A helical surface that mixes exposed hydrocarbon with carboxylates poses a double problem: a binder has to cover the greasy side chains without leaving the neighbouring charges short of water or a partner. Here that surface belongs to a helix-turn-helix transcriptional regulator from Sphingobacterium, and the binder is a 65-residue miniprotein with three helices. All structures and binding effects described here are inferred by computation, not observed.

Target sequence: MDKSDNRQNPNSWHIGEVIRNLVKEKEITTDVLAAYLEISDEGLEEIYQSHSIDIKKLIKISELLNYNLFIYYLDNKIIGDLFENQMNVLDPQIKNLILNLETKNEELARLKILTEAQRKVIELYETKAYLHTDNQKK

Starting binder: SRLRRAAETALARAERISGTPAGRLAVLYLSFKVRRLLRESPDESPEDREVAREAIRSMWRLAAQ

Predicted structure:
């Protein structure tokens, strides 16, 4: 019963395990995290074991990890629908933003190719000049 | 499928633009466009629908940085 309920949960992310894995990935020690949260090591293990967490603690952990842990709640239908509606309202502005970002990325990619080509031309002239100088010494 | 291709295209776009805070907002927008298409595509294969779900979650993780 309990394990099948957990597997079926639309908010099936185990937030405690997510935090445990992210803390390990970011190489933050348990001592640092426990001190930041002003809790004991036992209190921290309770957080890791729990499928739910106090919002104030989630905010503090997100700050420490520089990672928006609230993204795991977008799987909730109600929260997801609310955010989707907000994105729909901003549709024209965000479409323009994406076009501008993609255009700038393409310009950067072309400039990187041009700069690398110019660098290779300079290297060829430097090699040619070296060979020319070496031939004159003969 | 249309759903799979849209999801994979959106994820690729998201990866290209996620390096800035403005880009990460745009990634959220792309994720919700795919989420809407997924909802409107109940007849797609379970495999293609799962690809779309994973693409959406990947975009959310990109935006979370």

At the start, binder helix 2 runs along the target from L74 to I98. Helix 1 reaches the target's L101, E102 and N105, while helix 3 lies at the other end, by Y67, I71 and D75. Each variant mutates the best binder so far, called the reference, and is compared with it.

L25F+V27T, both in helix 2, outperforms the starting design in silico. The binder's L25 only grazes the target's M87, whereas F25 rests against both M87 and I94, so the larger ring plausibly covers more nonpolar surface. Position 27 has no steady target contact as either valine or threonine. The contacts point to F25, but neither mutation is tested alone. Both carry forward into the new reference.

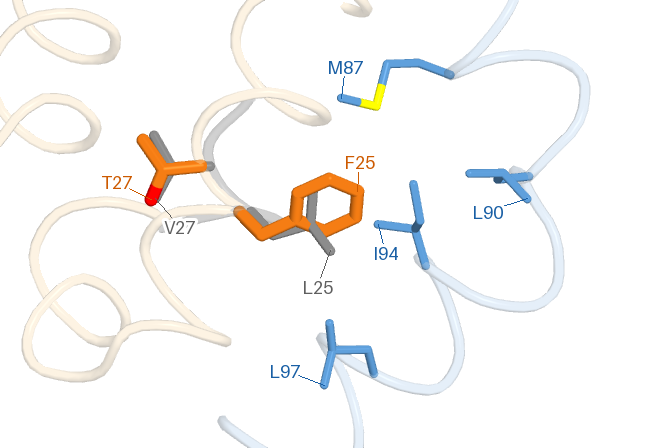
L25F+V27T near the target's M87, L90, I94 and L97, with old side chains gray, new ones orange and target residues blue. Throughout, dashed lines are the polar contacts of just the one model drawn; the text follows the consensus of the predictions, so the two can differ.

G23F+K33F, also in helix 2, scores far below the reference. Before mutation, G23 skims the target's L101 and K33 forms a salt bridge with its D91. Afterwards the complex cannot be modelled reliably. Added bulk at a glycine and the loss of a charge partner are both possible causes.

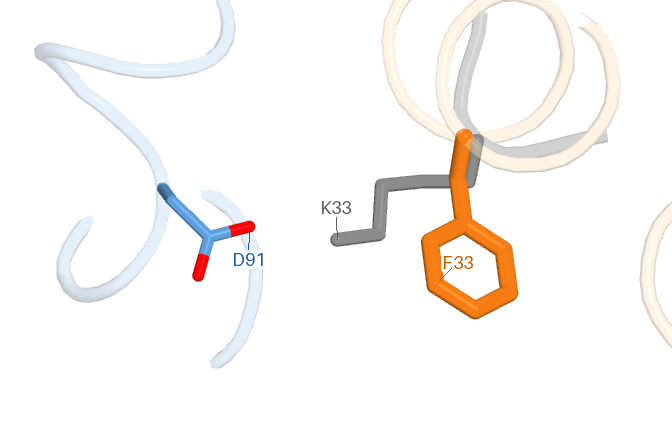
K33F with the target's D91.

W60R, in helix 3, is predicted to boost binding. The tryptophan lies against the target's I71, L74 and D75. Arginine keeps the contacts with I71 and L74 and makes a salt bridge to D75, while the binder's A22 picks up the target's L97. A long aliphatic stem with a positive tip seems well matched to a nonpolar patch edged by an acid. The reference now carries L25F+V27T+W60R.

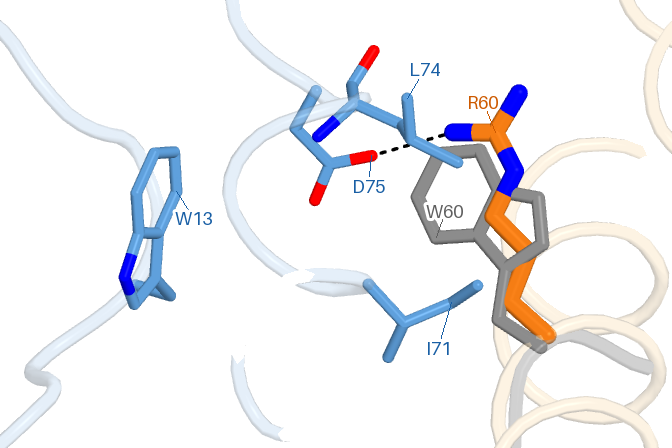
W60R with the target's W13, I71, L74 and D75.

R36F, in helix 2, is predicted to be highly damaging. R36 only brushes the target's E84 and N88, and F36 sits against E84, a poor neighbour for a nonpolar ring. Salt bridges form elsewhere, but the binder's F25 and L28 lose the target's M87, and A22 loses L97. Even a lightly engaged arginine may help keep the helix seated.

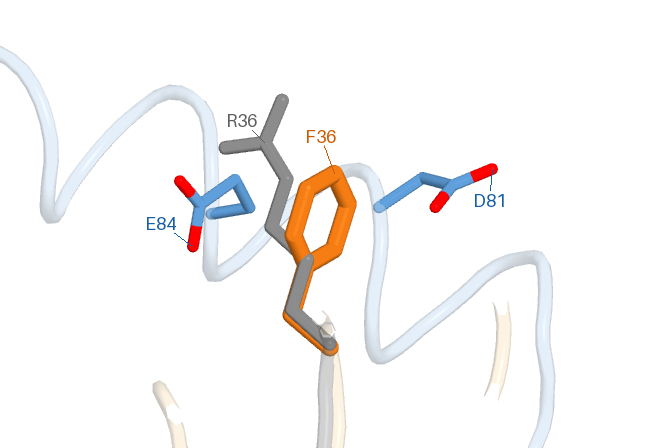
R36F near the target's D81 and E84, with the old binder superposed on the new pose.

L30K, in helix 2, underperforms by a wide margin in silico. L30 rests on the target's I98, and the lysine variant has no dependable binding geometry. A charge in this nonpolar spot is probably costly, whether to the interface or to the binder's own fold.

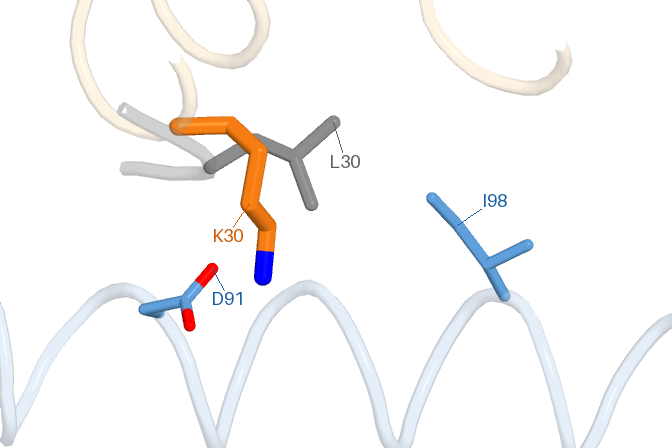
L30K with the target's D91 and I98.

L28M+R60I is predicted to diminish binding sharply. On helix 2, M28 contacts the target's F83 where L28 met M87. On helix 3, I60 keeps I71 but reaches neither L74 nor D75. The binder's R35 also loses its salt bridges to the target's D81 and E84, and A64 its backbone hydrogen bond to N68. Gains elsewhere do not appear to compensate, and the cost cannot be assigned to either mutation.

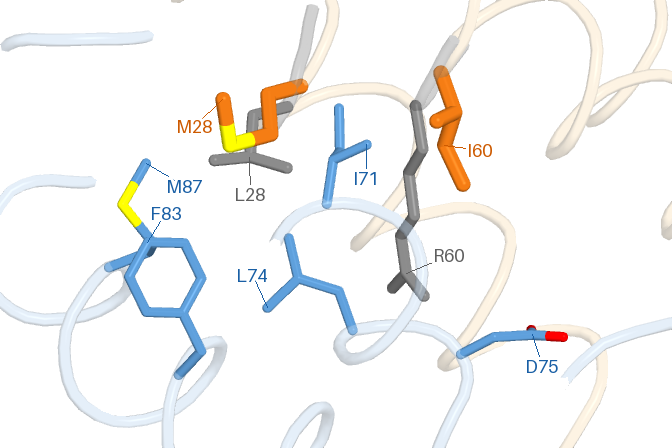
L28M+R60I with the target's I71, L74, D75, F83 and M87.

With R60D, the binder scores far below the reference. Arginine's contacts with the target's I71, L74 and D75 disappear, and the short aspartate only grazes Y67 and Y72. The binder shifts, taking F25 and L28 off the target's M87. Lost reach and repulsion from D75 are likely contributors.

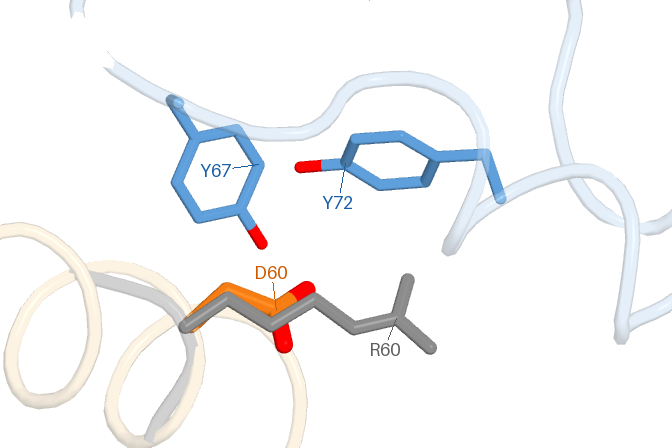
R60D near the target's Y67 and Y72, with the old binder superposed on the new pose.

A large drop in binding is predicted for I17Y+F25R. On helix 1, Y17 keeps the target's L101 and adds a hydrogen bond to E102, but gives up the contact that I17 made with I98. On helix 2, R25 leaves M87 and I94 and hardly reaches L97. The binder's K33 also loses its salt bridge to D91. Both mutations surrender nonpolar contact, so either could be responsible.

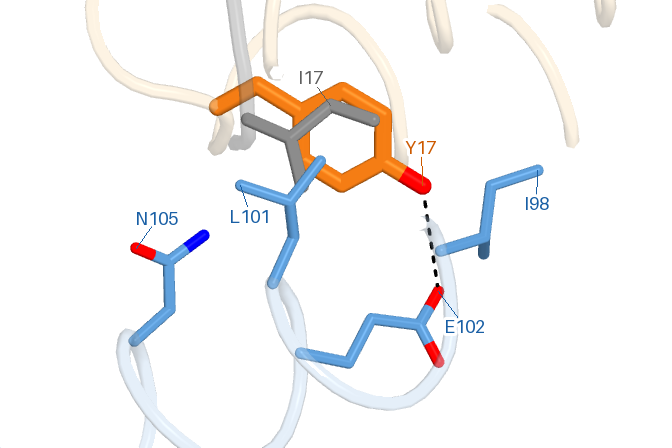
I17Y with the target's I98, L101, E102 and N105.

Y29F+R60S falls far short of the reference in silico. In helix 2, Y29 lies across the target's M87, D91, I94 and I98 and hydrogen-bonds to D91. Phenylalanine lacks the hydroxyl, and serine at 60 has neither the length nor the charge that served L74 and D75. No trustworthy pose emerges, and the value of the hydroxyl alone stays unknown.

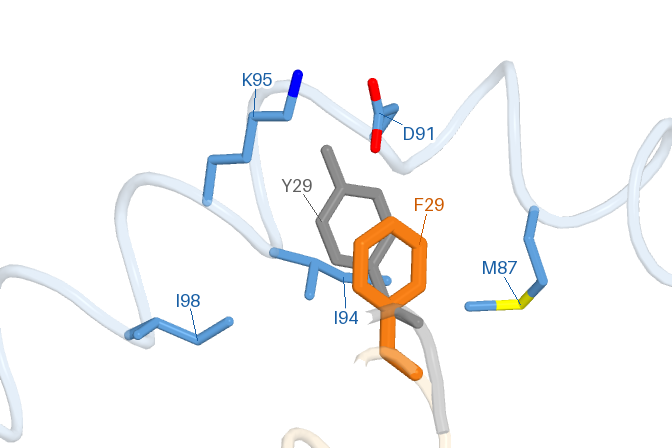
Y29F with the target's M87, D91, I94, K95 and I98.

R60E is predicted to be severely damaging. Glutamate makes no lasting target contact in place of arginine's hold on I71, L74 and D75. The pose moves, so that the binder's F25 and L28 leave the target's M87 and F32 leaves G80. Glutamate is longer than aspartate, yet both acids fare badly, which suggests that the sign of the charge matters here.

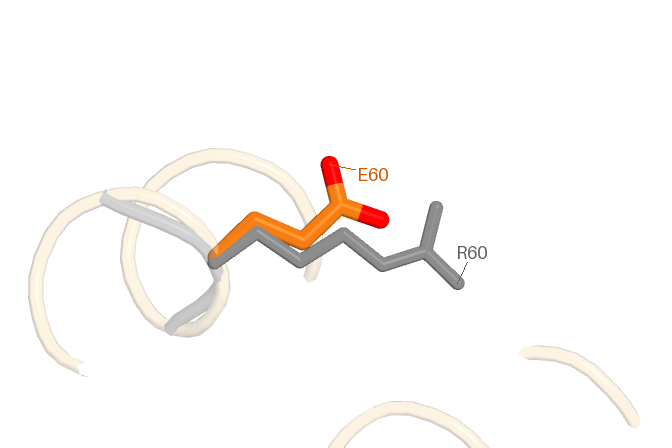
R60E with the old binder superposed on the new pose and no target residue near enough to draw.

R13V+R39Y scores far below the reference. R13 in helix 1 forms a salt bridge with the target's E102, and R39 in helix 2 forms one with E84. V13 still touches E102 but cannot pair with its charge, and Y39 only skims the target's R7, K77 and D81. The binder's R36 takes up a bridge to E84, while I17 slips off I98. The paired loss suggests that these charges matter, without showing which matters more.

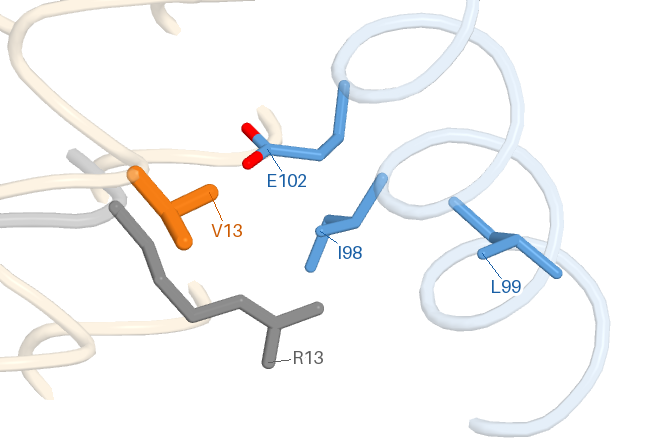
R13V with the target's I98, L99 and E102.

For R35Y, in helix 2, the prediction is greatly diminished binding. R35 lies over the target's G80 and bridges to both D81 and E84. With tyrosine, the binder's placement becomes uncertain. A rigid, neutral ring is presumably a poor substitute for a flexible cation between these acids.

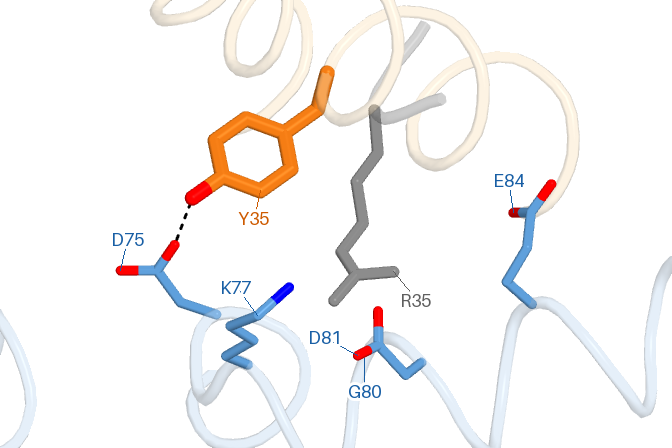
R35Y with the target's D75, K77, G80, D81 and E84.

L30V+F32W, both in helix 2, underperforms badly in silico. In the reference, L30 meets the target's I98, and F32 nestles among L74, G80, F83 and E84. The variant yields no reliable complex. Valine is shorter and less suited to a helix, and tryptophan may be too large, but these explanations remain untested separately.

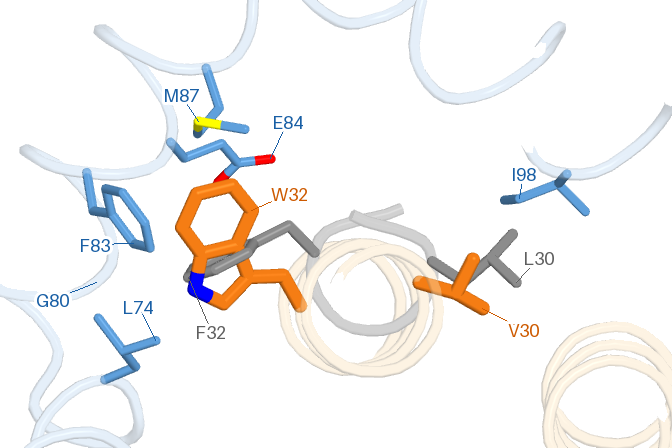
L30V+F32W with the target's L74, G80, F83, E84, M87 and I98.

F32Y is predicted to diminish binding greatly. The tyrosine keeps the target's F83 and E84 but trades L74 and G80 for M87. Around it, the binder's L28 moves from M87 to I71, and R60 loses L74. The added hydroxyl apparently does not fit where phenylalanine sits, displacing the ring and disturbing its neighbours.

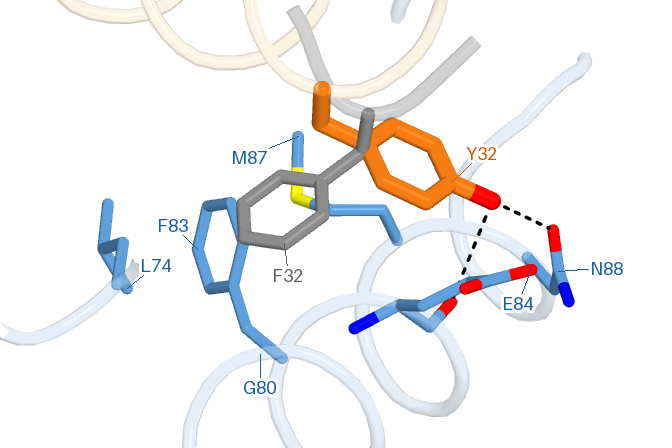
F32Y with the target's L74, G80, F83, E84, M87 and N88.

F25Y scores below the reference. Both rings rest on the target's M87 and I94, so the contacts do not explain the difference. One possibility is that the hydroxyl is partly shielded from water without gaining a partner.

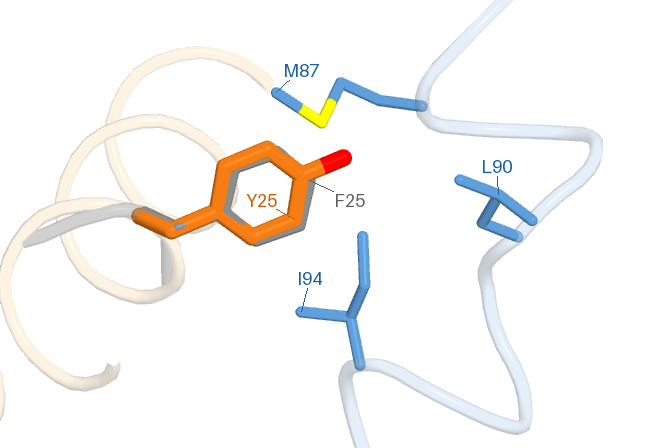
F25Y with the target's M87, L90 and I94.

S31A+F32L, in helix 2, is predicted to be strongly damaging. Neither serine nor alanine at 31 holds a steady target contact. L32, like Y32, meets the target's F83, E84 and M87 but misses L74 and G80, and the binder's L28 again swaps M87 for I71. The repeated pattern hints that phenylalanine's shape matters, although S31A could contribute.

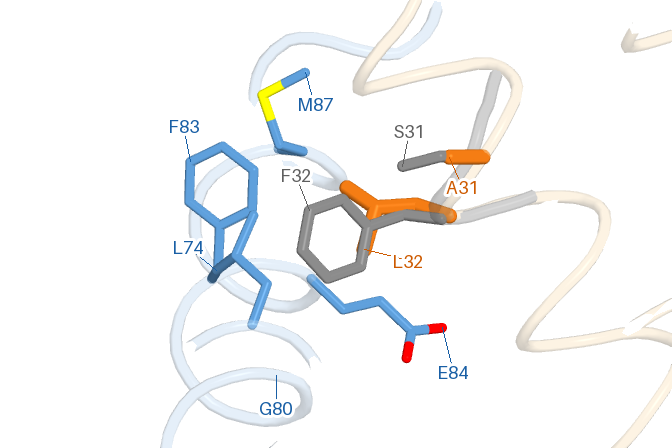
S31A+F32L with the target's L74, G80, F83, E84 and M87.

R13M+R61M underperforms heavily in silico. M13 gives up the salt bridge to the target's E102 and only brushes I98 and E102, and the binder's I17 loses I98, as it does in the variant containing V13. Position 61, in helix 3, skims the target's Y67 and Y72 with either side chain. The visible losses lie around position 13, but R61M cannot be excluded as a cause.

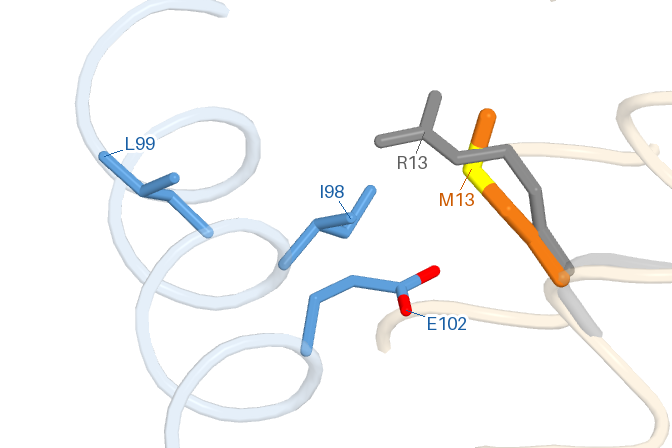
R13M with the target's I98, L99 and E102.

The best design overall is L25F+V27T+W60R. It scores far above the starting binder, and its interface is predicted with confidence.

Final binder: SRLRRAAETALARAERISGTPAGRFATLYLSFKVRRLLRESPDESPEDREVAREAIRSMRRLAAQ

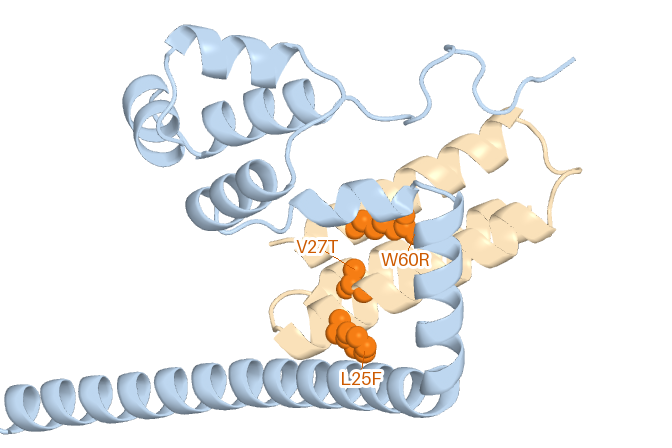
The whole final complex, with the target pale blue, the binder pale orange and the side chains that differ from the start as orange spheres.

For this target, the predictions favor a nonpolar centre flanked by positive charges. Binder helix 2 carries most of the interface: F25 on the target's M87 and I94, L30 on I98, and F32 among L74, G80, F83 and E84. Phenylalanine is preferred to tyrosine at both 25 and 32, and leucine to lysine at 30. The binder's I17, L28 and Y29 extend this cover, with Y29 also hydrogen-bonding to the target's D91, though these positions are only varied in pairs.

Around that centre, the predictions favor long basic side chains facing the target's acids. The clearest cases are binder R60, which spans the target's I71 and L74 to reach D75, and R35, which pairs with D81 and E84. R36 also appears worth keeping. Support for binder R13, K33 and R39, opposite the target's E102, D91 and E84 respectively, comes only from double mutations.

The changes to avoid, on these predictions, are acids at binder position 60, aromatic rings in place of R35 or R36, and hydroxyls or charges added at positions 25, 30 and 32. New salt bridges elsewhere do not appear to make up for pulling helix 2 off its nonpolar contacts.